# Mutating a minibinder against a Sandaracinus amylolyticus peroxiredoxin

The target was the thioredoxin-dependent peroxiredoxin of Sandaracinus amylolyticus.

Target sequence: MLEIGQQAPAFSGRDQNGQDVRSEDLLAKGPVVLYFYPKDFTPGCTREACMFRDAFEDLQGHGATIVGVSADSGESHKRFAERYQLPFSLLSDPDRKLARDYAIVRPLGLGARRVTFVIGRDGKIRGVFHHEISMSRHVTDVKDLLTRMQGDTSATAAR

Starting binder sequence: PPPFPDMSPEEKRDYLRDMLNMMREREPEFSPEKRAVFREMEELLREFEELIREGEVDPDIVMEFLQLFFEFLRVFLALQ

Backbone model:
């Protein structure tokens, strides 16, 4: 897996609604939460996506954009997002190129790890959260990190 | 051999932990490929142990964990 402090690989594509997604454009607005999940409609992936959905406005309050990535087609992503009311972009990675760029592919053809990255506006990785079965920790770890990134101005200590 | 059905999540955890402990006794003999898969199994079990410790055990998530764990076990056993 890529490590904190490394430059995040650039990514681009069209999301499930035909919108262009470019990492450069997103990072100009704020941090990016890029999460990799194995497959649409599975229980774990559905739970993770719904938890990010339920946290969506809070994460936006930190200036963050959420992008999900899986090997599923854009058509599958469209059905997935409509079924579960997902308000964020899903990118299709059918050949797992993006998963390899982020070094989250398992050895011996065992698929991709379930990992969430937080990328800062400077394009550097600020968080790497690997949880295969604790879906809620993907969201709570992201929230905690984003709070620390804003709180590092010592606003709490200045009181 | 898997002790299914009707085990609690805690009983499944203990059974799998004991299985990995027995397999670990042979770790000096593992090929690099077997060792890599074994480490993935150990990481999965550690997460499962934490999930149980936290007390929020969703049956669908447990089933998904078991499917992944036994996929890794199948690959481990097939390796030379």

All structures and outcomes described here are predictions from a computer model, and none was verified by experiment.

## Design 1: E47Y+L79I

With E47Y+L79I, the predicted interface was about as good as that of the baseline, the best design so far, which at this point was the starting binder. Glu47, in the binder's helix 2, had lain against target His131, Glu132 and Ile133, hydrogen bonding to the backbone of the latter two. Tyrosine kept those neighbors but made its hydrogen bonds to target His130 instead. Near the binder's C-terminus, Ile79 only grazed target Leu108, where leucine had rested firmly. Gains and losses may have canceled, and neither mutation was kept.

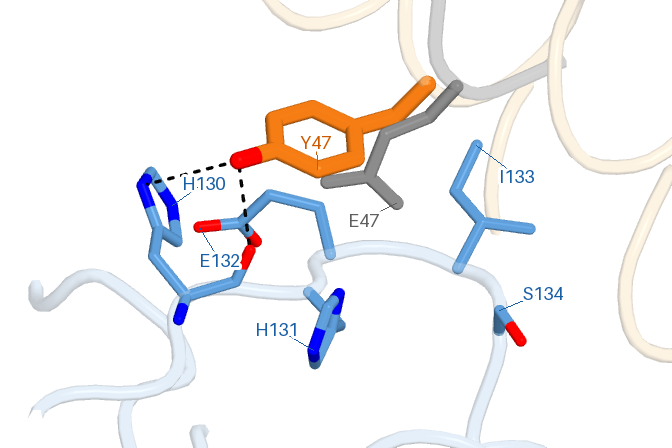
E47Y beside target His130 to Ser134, with the old side chain in gray, the new one in orange and target residues in blue. The close-ups each come from a single predicted structure, whose polar contacts are dashed; some don't hold up in repeat predictions, and the text doesn't count them.

## Design 2: E71R

In a word, the prediction for E71R was neutral. Glu71, in the binder's helix 3, had only brushed target Leu110, whereas the longer arginine lay against it. Leucine offers no charged partner, which may explain why reversing the charge mattered so little. Glu71 stayed.

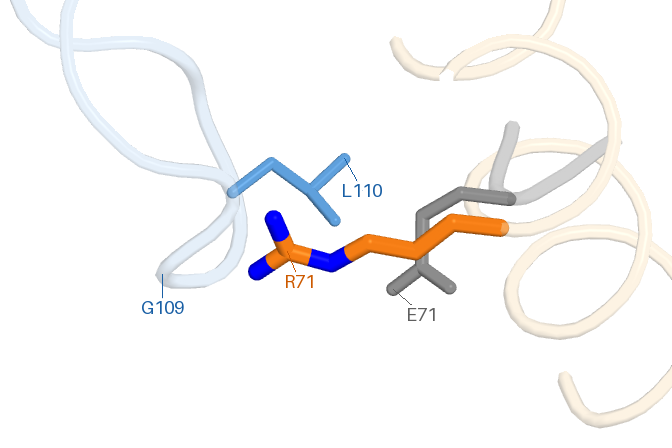
E71R near target Gly109 and Leu110.

## Design 3: E43F

When E43F was modeled, the complex was stabilized. Glu43, in the binder's helix 2, had made scant contact with target His130, while phenylalanine settled against both His130 and Glu132. The ring probably supplied a broad packing surface, and the swap also removed a negative charge near the target's acidic Glu132. This design became the baseline.

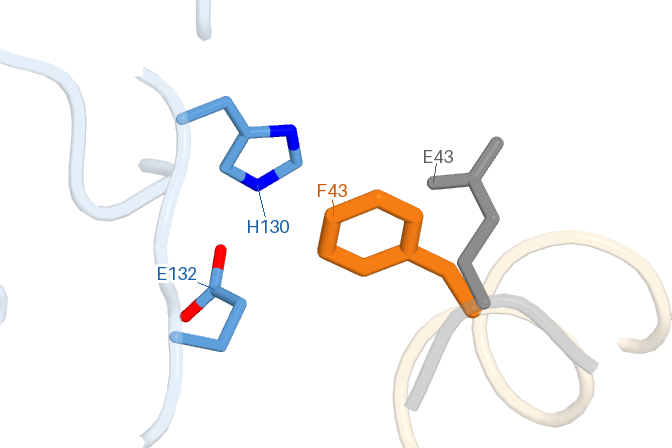
E43F beside target His130 and Glu132.

## Design 4: F43M

Once F43M was made, the predicted interaction weakened. Methionine reached the same target residues, His130 and Glu132, so the contacts alone did not explain the loss. Since methionine is also uncharged, the result suggested that phenylalanine's flat, rigid ring contributed something beyond charge removal. Phe43 was retained.

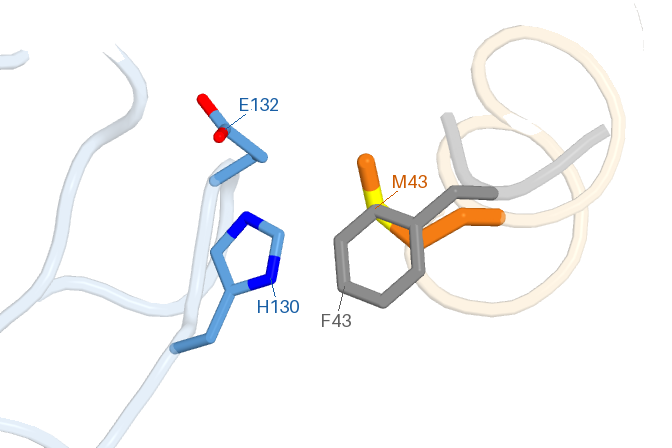
F43M beside target His130 and Glu132.

## Design 5: F65I

The predicted interface for F65I was poorer than the baseline's. At this helix 3 position, both side chains touched target Ile133, and the binder's Leu44 gained a contact with it too. No lost contact accounted for the decline, but the smaller, branched isoleucine may have filled the space less well. Phe65 stayed.

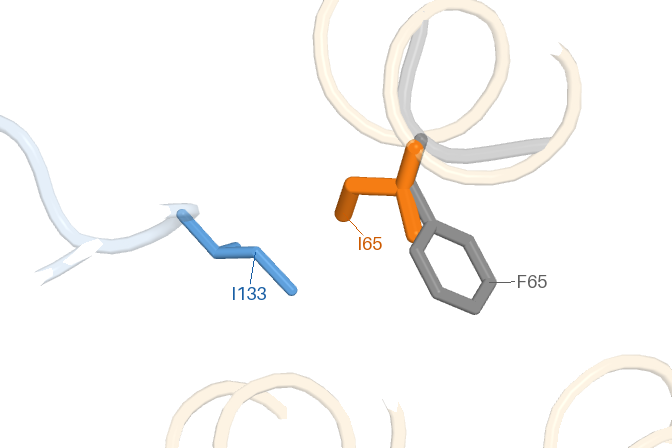
F65I next to target Ile133.

## Design 6: R74A

The model's verdict on R74A came down to one word: neutral. Neither arginine nor alanine at this helix 3 position had a lasting contact with the target, so shortening the side chain apparently cost the interface nothing. The baseline was unchanged.

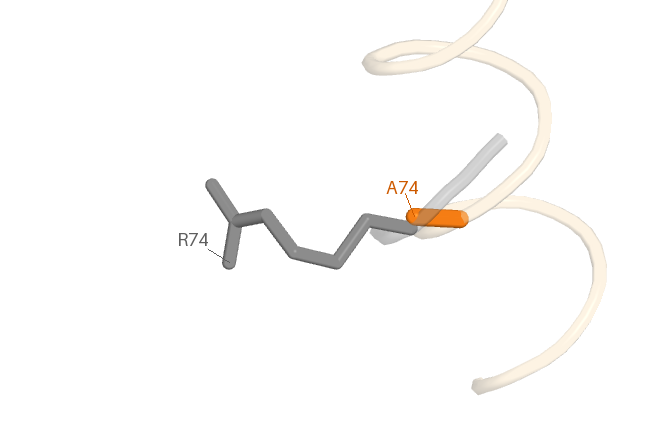
R74A, with no target residue close enough to be drawn.

## Design 7: A36L

Modeling A36L left the complex about as stable as before. Ala36, in the binder's helix 2, already rested on target Pro107, and leucine found no additional partner. Elsewhere, the binder's Val75 lost touch with target Leu110. The extra bulk brought no evident benefit, and alanine was kept.

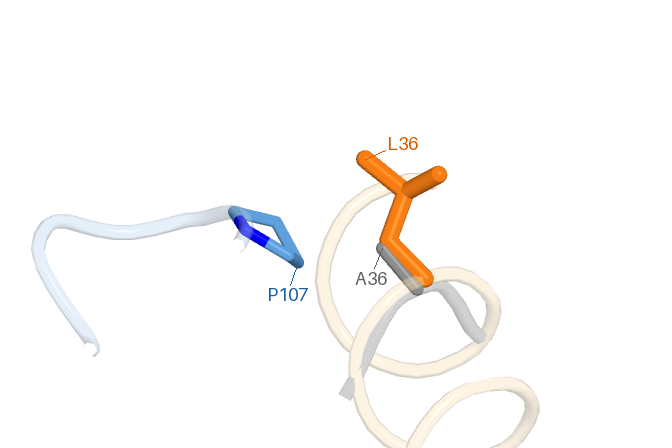
A36L next to target Pro107.

## Design 8: I61V

With I61V in place, the predicted interaction was strengthened. Ile61, in the binder's helix 3, had skimmed target Pro43, Gly44, Arg47 and Ile133, while the smaller valine skimmed only Ile133.

The gains appeared in helix 2, where the binder's Glu47 added a hydrogen bond to the backbone of target Ser134 and Leu51 came to rest on that serine. Meanwhile, binder Asp58 lost its salt bridge to target Arg47, and binder Asp60 left target Pro43. Removing a methyl group may have let the helices seat slightly differently. Val61 joined Phe43 in the baseline.

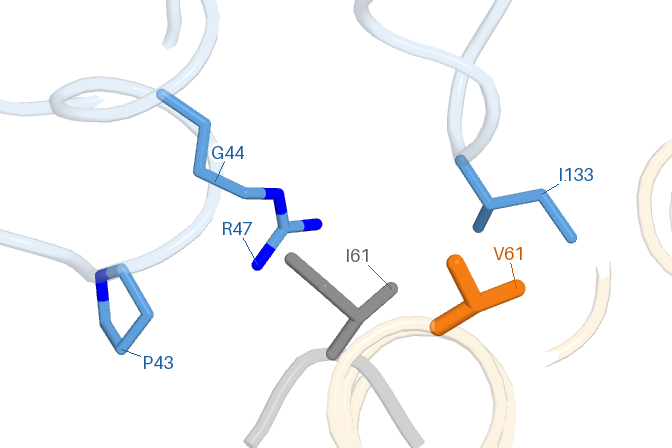
I61V among target Pro43, Gly44, Arg47 and Ile133.

## Design 9: A36L

On the baseline containing Val61, A36L gave a worse predicted interface. Leucine again met only target Pro107, but this time the binder lost contacts farther along helix 2: the Glu47 hydrogen bond to target Ser134, Leu51 against Ser134, and Phe48 against target Ile133. The larger side chain may have nudged the helix out of its new position, illustrating how a mutation's effect can depend on its background. Ala36 stayed.

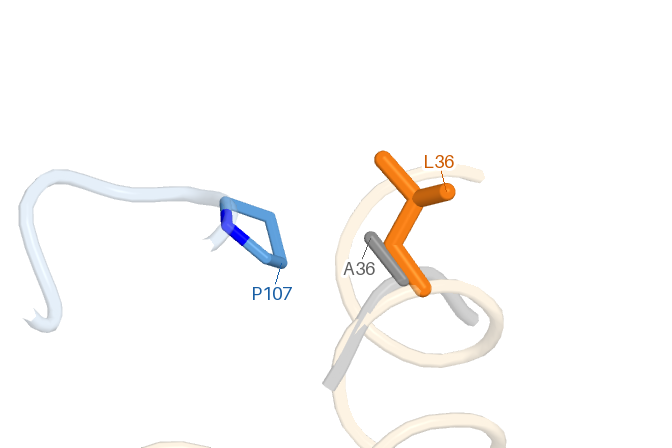
A36L beside target Pro107.

## Design 10: D60L+E64M

Summed up in a word, the prediction for D60L+E64M was better. Both positions lay in the binder's helix 3. Asp60 had formed a salt bridge with target Arg47, while Glu64 had bridged to target Arg114, hydrogen bonded to the Gly44 backbone and touched Ile133.

In their place, Leu60 leaned on target Pro43 and Arg47, and Met64 nestled against Gly44, Ile133 and Met135. The binder's Asp58 regained its salt bridge to target Arg47, Val61 closed on target Ile133, and Met63 met target Pro43. Hydrophobic side chains probably suited this largely nonpolar patch better than acids, which are costly to strip of water. Neither mutation could be credited alone, and both entered the baseline.

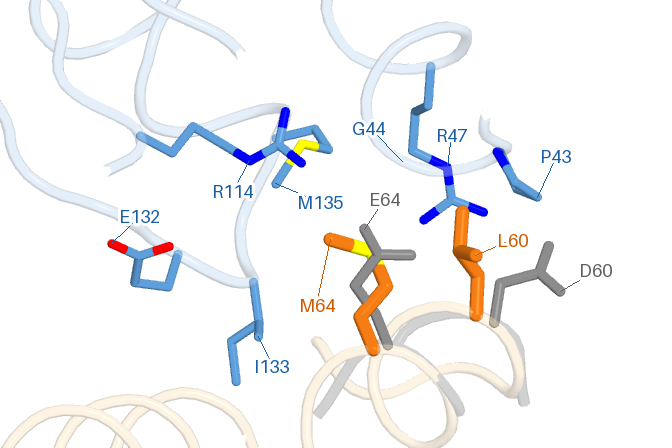
D60L+E64M with target Pro43, Gly44, Arg47, Arg114, Ile133 and Met135.

## Design 11: V61W

When V61W was modeled, the complex became less stable. Tryptophan touched target Ile133 as valine had, but the binder's Met64 lost that contact. Binder Leu51 and Glu56 also parted from target Arg137, although Glu54 gained a salt bridge to it. The large ring probably crowded its neighbors, and Val61 was retained.

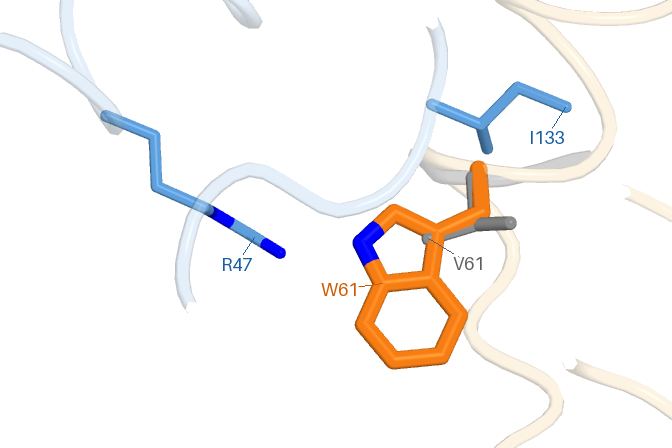
V61W near target Arg47 and Ile133.

## Design 12: V61I

After V61I, the predicted interaction remained much as in the baseline. Isoleucine sat against target Ile133 just like valine, with no other contacts changing. Valine's earlier advantage thus did not show once the binder carried Leu60 and Met64, suggesting that either modest, branched side chain now fitted. Val61 stayed.

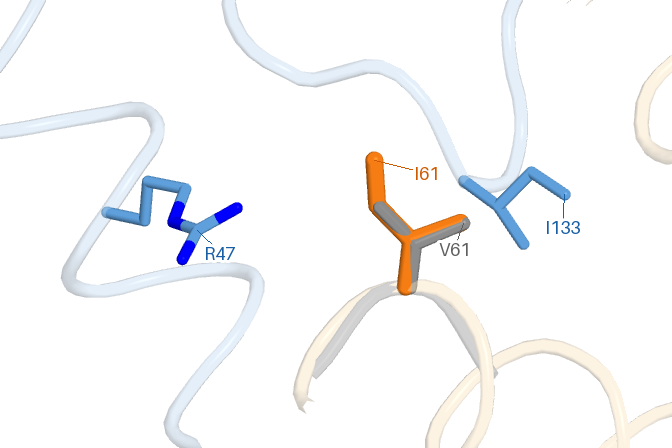
V61I near target Arg47 and Ile133.

## Design 13: Q80N

The interface predicted for Q80N was on a par with the baseline's. Neither glutamine nor the shorter asparagine at the binder's C-terminus held any persistent contact with the target, so there was little to gain or lose. The mutation was not kept.

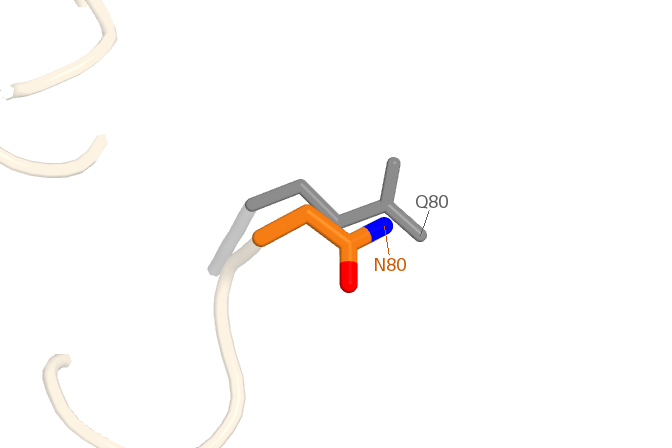
Q80N, with no target residue near enough to be shown.

## Design 14: F43T+E47V

In brief, the prediction for F43T+E47V was far worse. Threonine gave up the contacts that the binder's Phe43 had made with target His130 and Glu132. Valine kept only target Ile133 and could not replace the hydrogen bonds from binder Glu47 to the backbone of Glu132, Ile133 and Ser134.

The losses spread along helix 2: Ala36 and Glu40 left target Pro107, and Leu44 left target Glu132. A new salt bridge from binder Glu54 to target Arg137 did not compensate. The pair seemed to have loosened the helix, though each mutation's share was unknown, and both were discarded.

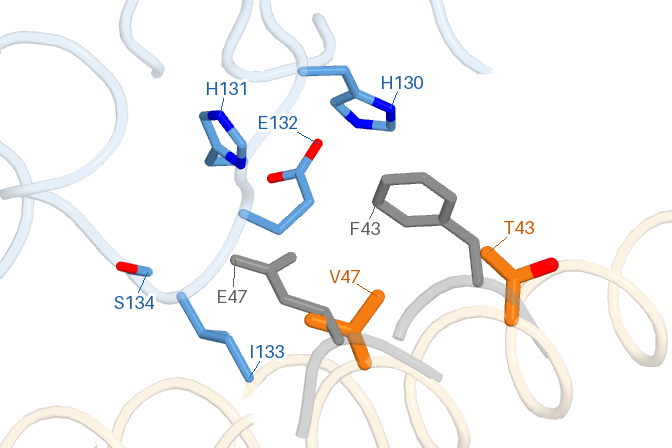
F43T+E47V along target His130 to Ser134.

## Design 15: E47A

Modeling E47A destabilized the complex. Alanine still touched target Ile133 but lost His131 and all the backbone hydrogen bonds, and the binder's Glu40 lost its salt bridge to target Arg106. This single mutation supported the value of a long, hydrogen-bonding side chain here, as did the earlier tolerance of tyrosine alongside L79I. Glu47 stayed.

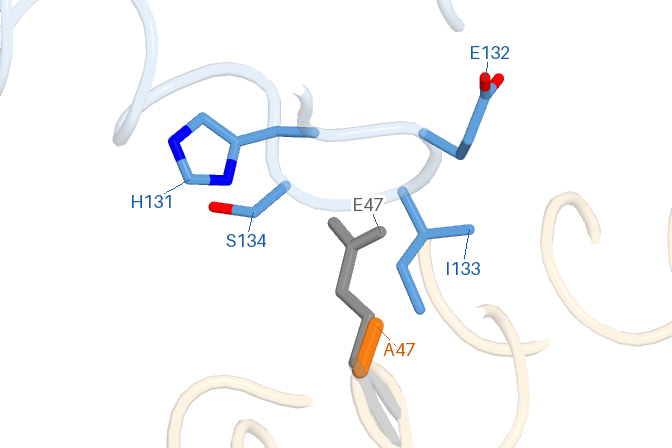
E47A beside target His131, Glu132, Ile133 and Ser134.

## Design 16: L60W

Once L60W was introduced, the predicted interaction was undermined. Tryptophan kept leucine's contacts with target Pro43 and Arg47 and extended to Gly44 and Met135. However, the binder's Asp58 lost its salt bridge to target Arg47, Met63 left target Pro43, and Phe48 left target Ile133. The bulky ring apparently gained its reach at its neighbors' expense, so Leu60 was kept.

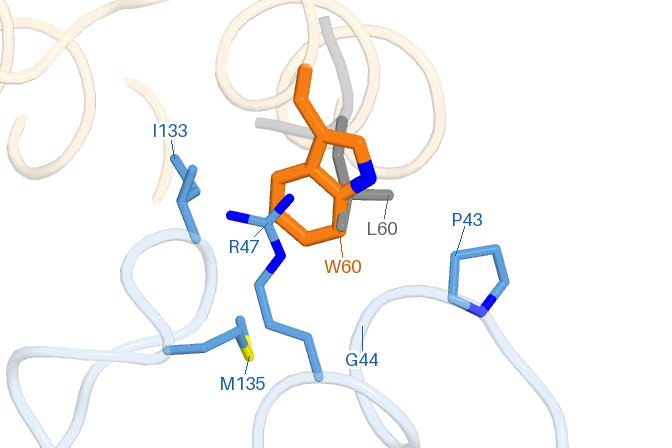
L60W among target Pro43, Gly44, Arg47, Ile133 and Met135.

## Design 17: F48M

The predicted interface for F48M roughly matched the baseline's. Methionine took over phenylalanine's contact with target Ile133 from helix 2, while the binder's Leu68 lost touch with target Glu132. A sizable nonpolar side chain seemed sufficient here, with or without a ring. Phe48 stayed.

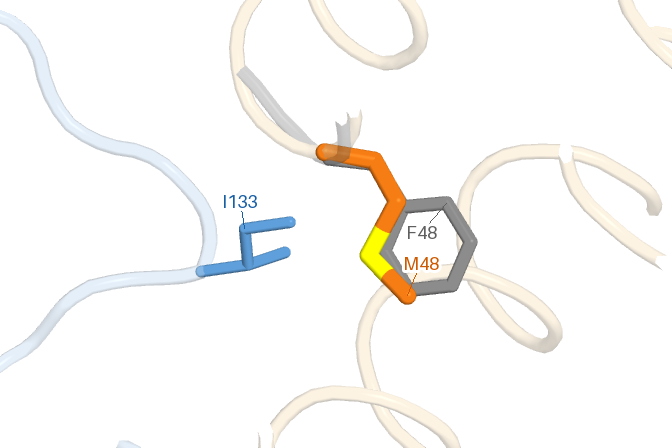
F48M next to target Ile133.

## The final design

The best binder overall was design 10, carrying E43F+D60L+I61V+E64M. It was predicted to be far better than the starting binder, and its interface was modeled with confidence.

Final binder sequence: PPPFPDMSPEEKRDYLRDMLNMMREREPEFSPEKRAVFREMEFLLREFEELIREGEVDPLVVMMFLQLFFEFLRVFLALQ

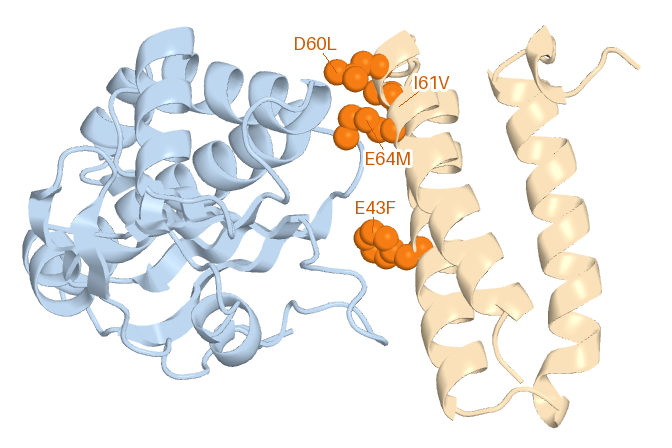
The whole final complex, with the target in pale blue, the binder in pale orange and the side chains that differ from the start as orange spheres.

## What this target wants from a binder

The predictions favored a firm hold on the target's His130 to Ser134 stretch. From the binder's helix 2, that meant an aromatic ring at position 43, against His130 and Glu132, and a long hydrogen-bonding side chain at 47, where glutamate engaged the loop's backbone.

Around target Ile133, they favored nonpolar binder residues: phenylalanine or methionine at 48, valine or isoleucine at 61, and phenylalanine at 65. Leu60 and Met64 together extended this surface over target Pro43, Gly44 and Met135, and did better than the acids they replaced.

Acidic binder residues remained around this core, with Glu40 facing target Arg106 and Arg113, Glu50 and Glu56 facing Arg137, and Asp58 facing Arg47. Binder Ala36, Phe72, Val75 and Leu79 covered the target's Arg106 to Leu110 loop. Most of these surrounding contacts were never tested by mutation.

The predictions argued against tryptophan at binder positions 60 and 61, leucine at 36, methionine at 43, isoleucine at 65 and short nonpolar side chains at 47, while the changes at 71, 74 and 80 offered no gain. They favored side chains that fitted their sites without displacing their neighbors, even over larger ones that reached more of the target.